# Mutating a minibinder against a TFIIS central domain-containing protein

The target is a TFIIS central domain-containing protein from Plectus sambesii, and the sequence used here may represent only one domain of it. The starting design is a helical minibinder of 84 residues. Every structure and binding outcome described here is computed, not measured.

Target sequence: EVGLPRTDSIASNMSDVSQDGSSSRKASPPTPTVRQTAIPPRPLEGDEVRVKCAKMLVDALKCGDMPDGTLDPEDLAARIEEKLFDSHRGTTDKYKASLRSRVFNLRDKKNPALRENVLTGVVAPERFAVMTT

Starting design: SLSTAERVAKYKAMKKQLPDSLLSIQLVILMKVKRAKEAGGGDDDDDELEEASGEDAALLKKLKKFAKSLTAKEIDKVADAQID

In silico complex, binder last:
């Protein structure tokens, strides 16, 4: 009758852990991959315009000598374009006119210092995007 | 003779032959032409043509000549359309 002991194996391997609360908000994914930041997830009719504008800015930034300490021209162009887009609330006529002016100023052989200052961070791309000329 | 829409379309057809790497150069050329027109028709320089060679330079030169026949407003339409 007896006594049979409980075997030690009854231990509860089912201690489920538990309520560990799995921090469910940690289901937040490792989200910011470079791809999501560099390419919008849903291309809309303005996206091609913005891609072309950013490419024109990259080409303009790279049109001459690249000084020591140059930042990434693709990143700089994206920051200039994003500021233009935000300042004009879309790819409006004013956005396009401002884009053309920025490209013109970056390619101005009479003022190469502006391009070099943007490339090296002396002039922030967000400030360059709204400068009047 | 040609309407504004027809001139814009003709420029855009010629521009389609440019590689994308020359689009910002072509924009500078357009803006220099526009600035010369707004200043009363002064000449501009051809410095941007030196950045291209061969058929691309010839095409940029043709585009520049055609742009000189456009009004400043037509140049704005062409510059906007090249982004579309």
């Amino acid at each position: 009758e007896v006594g049979l002991p409980r075997t030690d194996s009854i231990a509860s391997n089912m201690s489920d852990v538990s309520q560990d609360g799995s921090s469910s908000r940690k289901a937040s994914p490792p989200t910011p991959t470079v791809r999501q930041t560099a390419i919008p997830p849903r291309p809309l009719e303005g996206d091609e315009v913005r891609v072309k504008c950013a490419k024109m800015l990259v080409d303009a930034l790279k049109c001459g000598d690249m000084p020591d300490g140059t930042l990434d021209p693709e990143d700089l162009a994206a920051r200039i374009e994003e500021k233009l887009f935000d300042s004009h609330r879309g790819t409006t006529d004013k956005y396009k006119a401002s884009l053309r002016s920025r490209v013109f100023n970056l390619r101005d052989k009479k003022n190469p210092a502006l391009r070099e200052n943007v490339l090296t961070g002396v002039v922030a791309p967000e400030r360059f995007a709204v400068m009047t000329t | 003779s040609l309407s504004t829409a027809e001139r814009v379309a003709k420029y855009k057809a010629m521009k389609k032959q440019l590689p994308d790497s020359l689009l910002s150069i072509q924009l500078v050329i357009l803006m220099k032409v526009k600035r010369a027109k707004e200043a009363g028709g002064g000449d501009d320089d051809d410095d941007e043509l030196e950045e291209a060679s061969g058929e691309d330079a010839a095409l940029l030169k043709k585009l520049k000549k055609f742009a000189k026949s456009l009004t400043a407003k037509e140049i704005d339409k062409v510059a906007d359309a090249q982004i579309d």

The binder meets a largely helical, positively charged patch of the target, mainly through its own helices 2 and 5. On helix 2, S24 and L27 rest against the target's M56, and S24 also forms a hydrogen bond with the target's R107. Further along, V28, M31, K32 and R35 gather around the target's F104. From helix 3, D47 reaches the target's K109 and E51 forms a salt bridge with its R107. At the binder's C-terminal end, A79 and D80 meet the target's R100, I83 lies against its V49, M56 and K96, and D84 pairs with its K96.

Each mutant is made from the running best and compared with it.

## 1. V28T

V28T leaves predicted binding essentially unchanged. In helix 2, the binder's valine touches the target's F104 and R107. Threonine has a similar branched shape but replaces a methyl group with a hydroxyl, and it keeps only the F104 contact. Elsewhere, the binder's I83 gains contact with the target's L99, which may offset the loss. The starting design remains the running best.

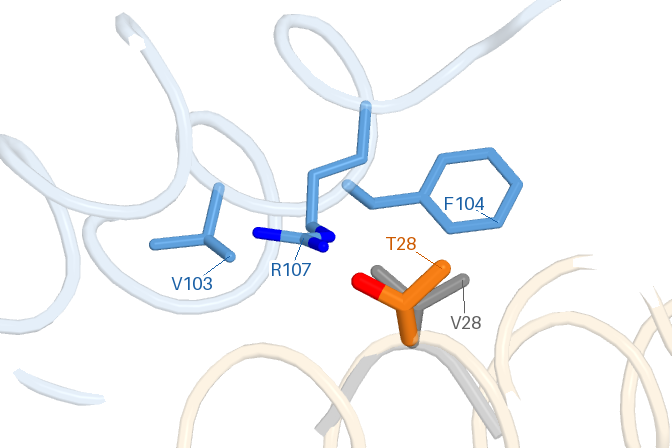
V28T beside the target's V103, F104 and R107, with the old side chain in gray, the new one in orange and target residues in blue. These views use one predicted model apiece and draw its polar contacts as dashes; the text follows the consensus of the predictions, so the two can differ.

## 2. D47E

With D47E, the predicted effect is neutral. The binder's aspartate in helix 3 lies against the target's K109 and shares a backbone hydrogen bond with it. The longer glutamate stays in contact but exchanges that bond for a salt bridge, while the binder's I83 again reaches the target's L99. The two polar interactions appear to be of similar value, and the mutation is not kept.

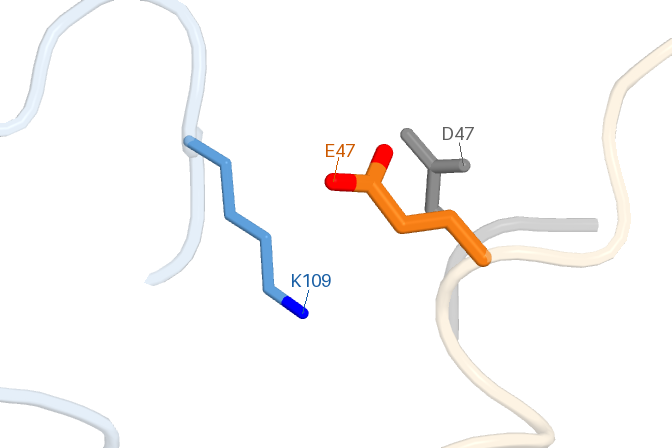
D47E and the target's K109.

## 3. S21Q

The S21Q mutant is expected to bind about as well as the running best. This binder loop residue only grazes the target's K55 and D59 as serine, and only D59 as glutamine. The binder also loses the I25 contact with the target's R107 and the D47 backbone bond to its K109, apparently at little cost. Serine stays.

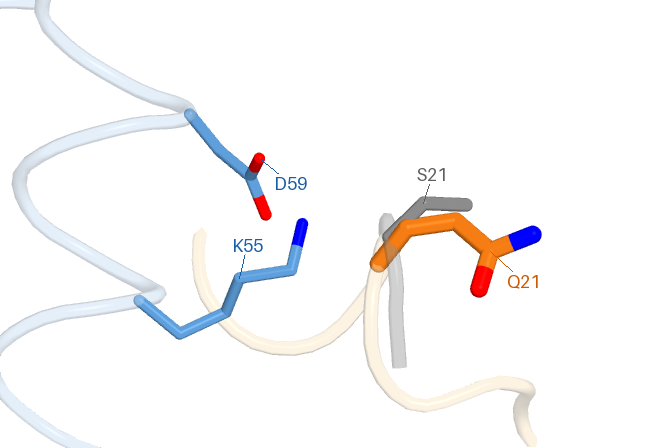
S21Q with the target's K55 and D59.

## 4. K10E

K10E is predicted to strengthen binding. Neither lysine nor glutamate at this helix 1 position makes lasting contact with the target. Elsewhere, the binder's K15 approaches the like-charged target residue K52, and its I25 leaves the target's R107, so the contacts do not explain the gain. Reversing a positive charge might suit the basic target patch at long range, or might affect the binder's own fold. This mutant becomes the running best.

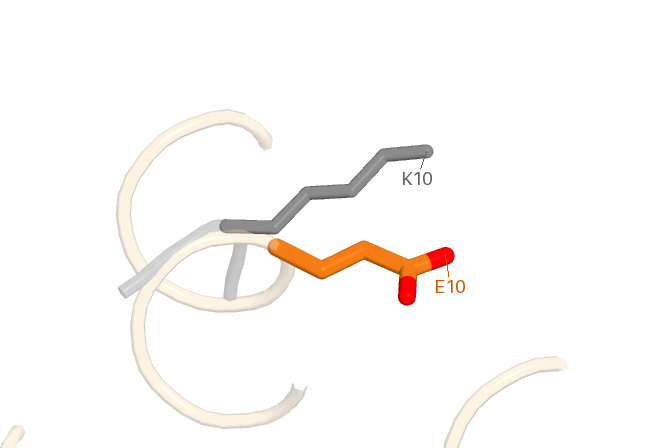
K10E, with no target residue near enough to be drawn.

## 5. L23V

The L23V mutant is a poorer predicted binder. The binder's leucine, in helix 2, only brushes the target's M56, and with valine the complex cannot be modelled reliably enough to compare contacts. Valine is shorter and less favorable in helices, so it may disturb this part of the binder, although that is conjecture. Leucine is retained.

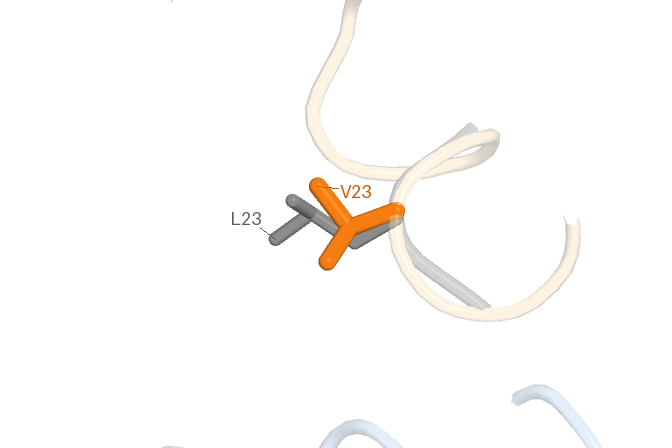
L23V, shown without target residues because none is close enough.

## 6. Q82L

For Q82L, the predicted effect is strongly positive. The binder's glutamine in helix 5 skims the target's K52 and M56, whereas leucine settles against M56. Methionine offers a flexible, nonpolar surface, and covering it with a hydrocarbon side chain in place of a polar amide probably accounts for the large gain. The running best now carries K10E+Q82L.

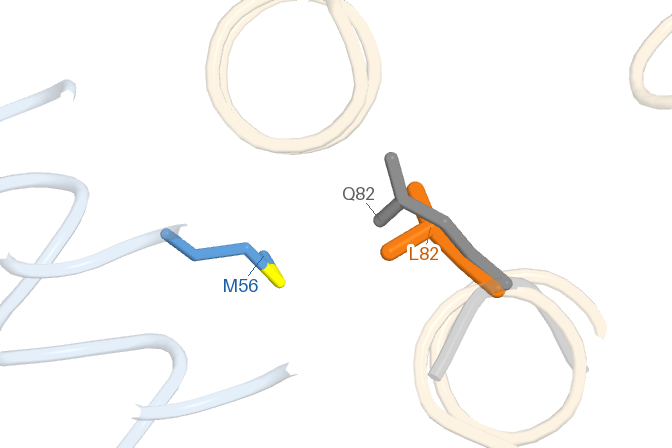
Q82L next to the target's M56.

## 7. D47E

When D47E is added to K10E+Q82L, predicted binding is again about the same. Both acidic side chains lie against the target's K109, and this time glutamate forms no salt bridge. The binder's M31 also loses contact with the target's R100. The extra side-chain length seems to offer nothing here, and aspartate stays.

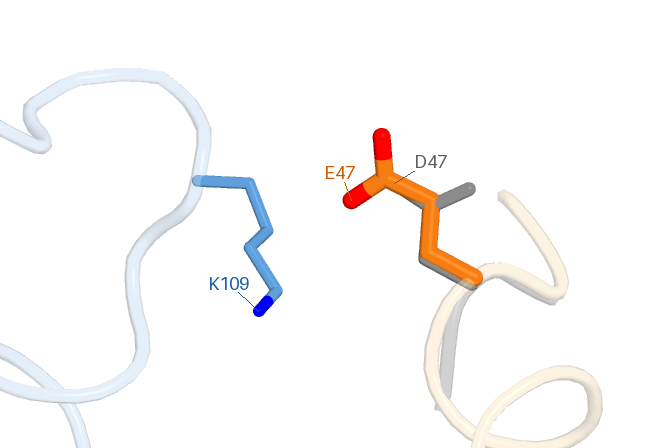
The D47E mutation alongside the target's K109.

## 8. V28T

On the present running best, V28T is predicted to weaken binding. As before, threonine keeps the target's F104 but loses its R107. Now, however, the binder's L82 also leaves the target's M56, and I83 loses a backbone hydrogen bond to the target's K52. New contacts from the binder's D76 and D80, to the target's R100 and K96 respectively, do not appear to compensate.

The same mutation was neutral in the starting design, which has no L82 contact to lose. That may explain the difference, and it shows how an outcome can depend on the surrounding sequence. Valine is retained.

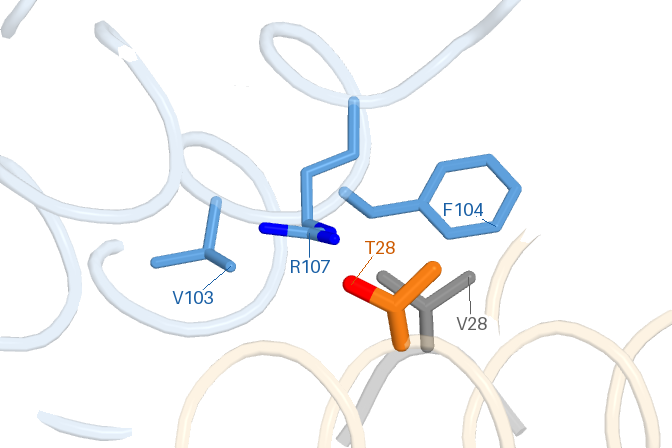
V28T among the target's V103, F104 and R107.

## 9. S24A

Predicted binding is reduced by S24A. The binder's serine in helix 2 touches the target's M56 and hydrogen-bonds to its R107. Alanine touches both but has no hydroxyl to make the bond, which is a plausible cause of the decline.

Other contacts shift too. The binder's L27 and D47 lose the target's V103 and K109, while its D76, D80 and L82 gain interactions with the target's R100, K96 and K52, respectively. The mutation is not carried forward.

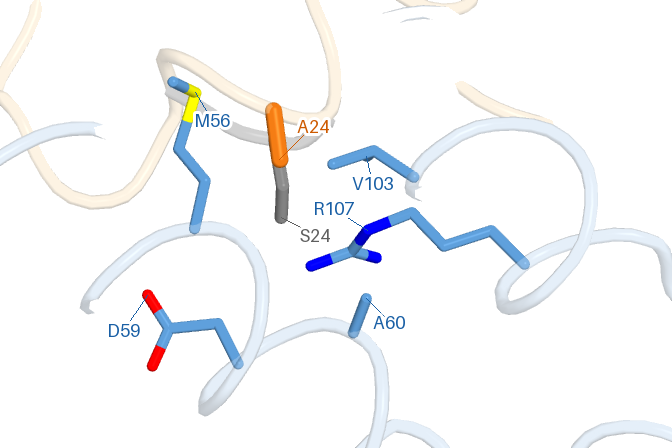
S24A surrounded by the target's M56, D59, A60, V103 and R107.

## 10. S24T

The S24T mutant is a better predicted binder. Threonine keeps a hydroxyl and adds a methyl group. In place of serine's contacts with the target's M56 and R107, it rests against the target's D59 and hydrogen-bonds to it. The binder's L23 and L27 withdraw from M56, and its D47 from the target's K109.

The binder also gains a salt bridge from D76 to the target's R100 and a backbone bond from L82 to the target's K52. Both appear with alanine as well, so they are unlikely to explain the improvement alone. Together, the variants suggest that position 24 benefits from a hydroxyl, with D59 a favorable partner. The running best becomes K10E+S24T+Q82L.

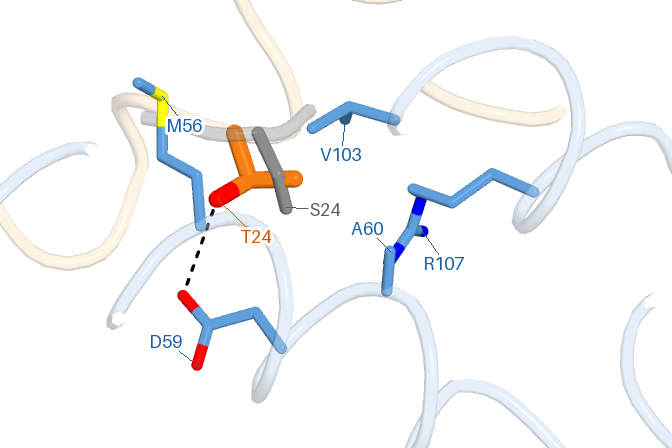
S24T with the target's M56, D59, A60, V103 and R107.

## 11. A79V

With A79V, the design is expected to be a weaker binder. Alanine and valine at this helix 5 position both contact the target's R100, and the binder's L23 regains the target's M56. No lost contact explains the result. The bulkier side chain may fit poorly beside R100, which also pairs with the binder's D76 and D80. Alanine stays.

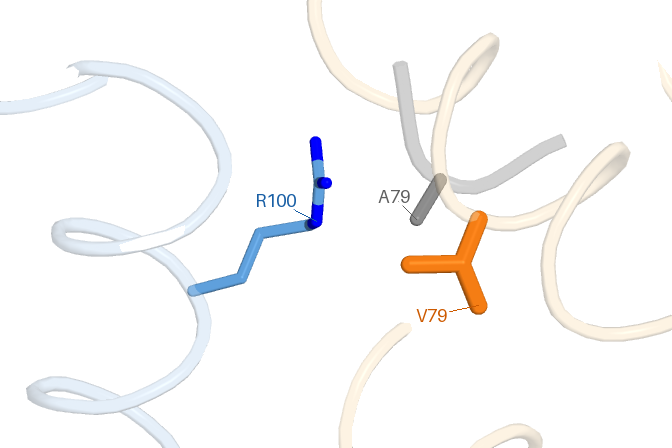
A79V against the target's R100.

## 12. L70M

The predicted effect of L70M is negative. This binder loop position has no persistent contact with the target as either residue, yet helix 5 changes its hold. The binder's L82 loses the target's M56, and I83 touches M56 instead while giving up its backbone bond to the target's K52. Leucine may help position that helix from within the binder, and it is retained.

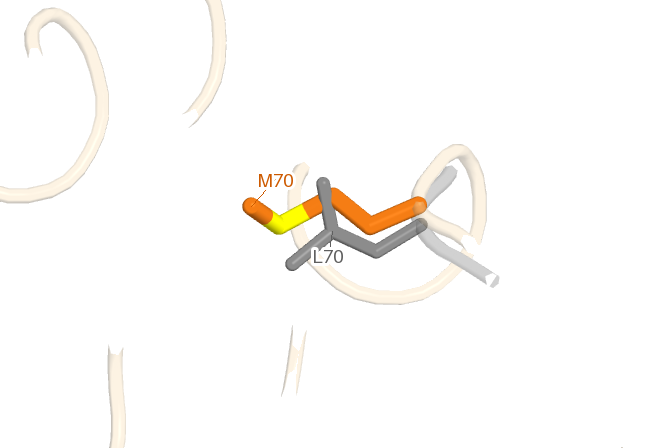
L70M, with no target residue within drawing distance.

## 13. A79L

A79L yields a poorer predicted binder. Leucine, like alanine, meets the target's R100, and the binder's L27 and I83 gain the target's M56 and C53. However, the binder's T24, D76 and L82 lose their polar interactions with the target's D59, R100 and K52, respectively. Valine and leucine differ in shape and helix preference but both do worse than alanine, so size is the likely common problem. The running best is unchanged.

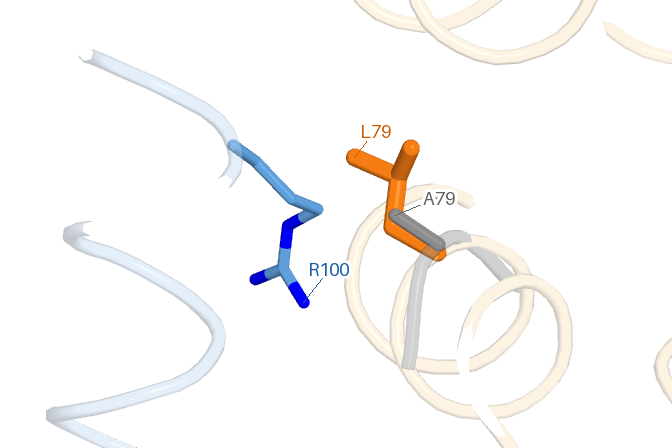
A79L beside the target's R100.

## 14. K65D

Predicted binding is unchanged by K65D. The position lies in the binder's helix 4, and neither residue engages the target consistently. Like K10E, this mutation reverses a positive charge away from the interface, so making the binder more negative is evidently not enough on its own. The mutation is not kept.

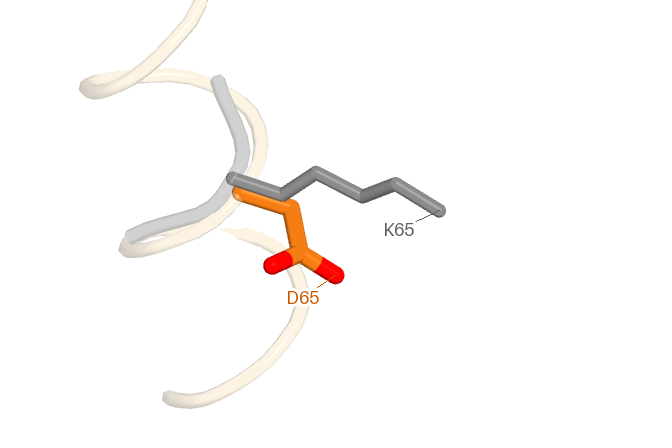
K65D, which has no target residue near enough to show.

## 15. K62R

K62R has a neutral predicted effect. It preserves a positive charge in the binder's helix 4, where neither lysine nor arginine holds a contact with the target. A conservative change away from the interface would be expected to matter little, and lysine stays.

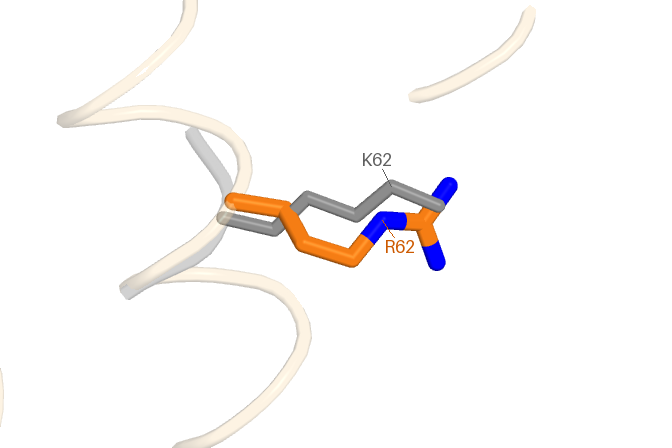
K62R, drawn without target residues because none lies nearby.

## 16. K32R

The K32R mutation is predicted to weaken binding. In helix 2, the binder's lysine lies against the target's F104, whereas arginine makes only glancing contact with F104 and R107. Its broad guanidinium group may fit less well, or be repelled by R107. A new salt bridge between the binder's E51 and the target's K109 does not make up the difference, and lysine is retained.

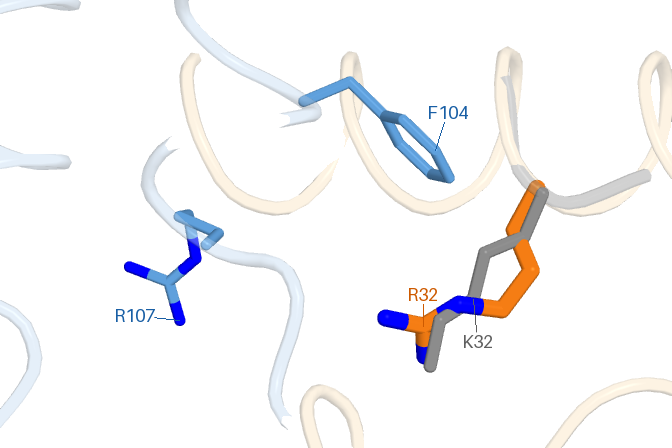
K32R near the target's F104 and R107.

## 17. L27A

With L27A, predicted binding is reduced. The binder's leucine in helix 2 fits against the target's R100 and V103, but alanine scarcely reaches M56 and R100. The binder's L82 shifts from the target's M56 to R100, and both L82 and I83 lose their backbone bonds to the target's K52. Gains by the binder's L23 and A79 do not rescue the mutant. Leucine's bulk probably fills space that keeps both interface helices seated, and it is kept.

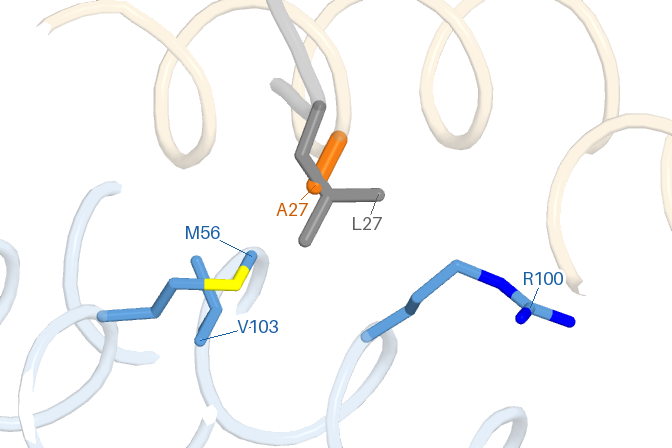
L27A with the target's M56, R100 and V103.

## The resulting design

The best design overall carries K10E+S24T+Q82L. It is a far better predicted binder than the starting design, and its interface is modelled with confidence.

Final design: SLSTAERVAEYKAMKKQLPDSLLTIQLVILMKVKRAKEAGGGDDDDDELEEASGEDAALLKKLKKFAKSLTAKEIDKVADALID

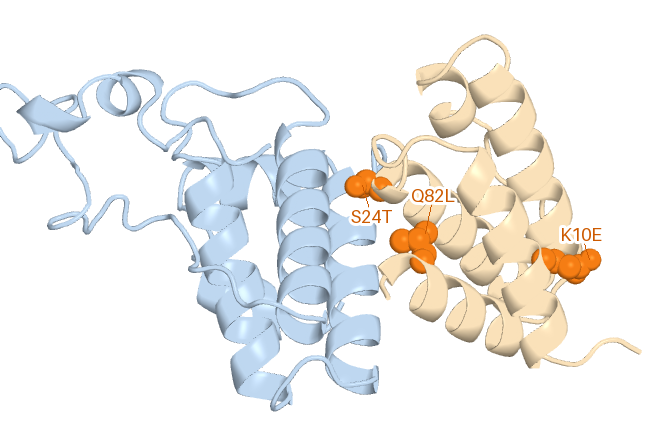
The whole final complex, with the target in pale blue, the binder in pale orange and the side chains that differ from the start as orange spheres.

## What the target wants from a binder

The predictions favor nonpolar contact with the target's M56, V103 and F104. Leucine at binder position 82 covers M56 and gives the largest single predicted gain. L27 supplies bulk against the target's V103 and R100, while V28, M31, K32 and R35 surround its F104.

Polar interactions complete the modelled interface. Threonine is favored at binder position 24, where it hydrogen-bonds to the target's D59. Acidic binder residues answer the target's positive charges: E51 pairs with R107, D76 and D80 with R100, and D84 with K96. These pairs are not tested by mutation, so their individual value is uncertain. The binder's L82 and I83 also make backbone hydrogen bonds to the target's K52.

The predictions argue against enlarging the binder's A79, shrinking L27, removing the hydroxyl at position 24, or introducing threonine at 28 or arginine at 32 in the improved design. They also favor keeping leucine at binder positions 23 and 70 and glutamate at 10, although direct contacts with the target do not explain those preferences.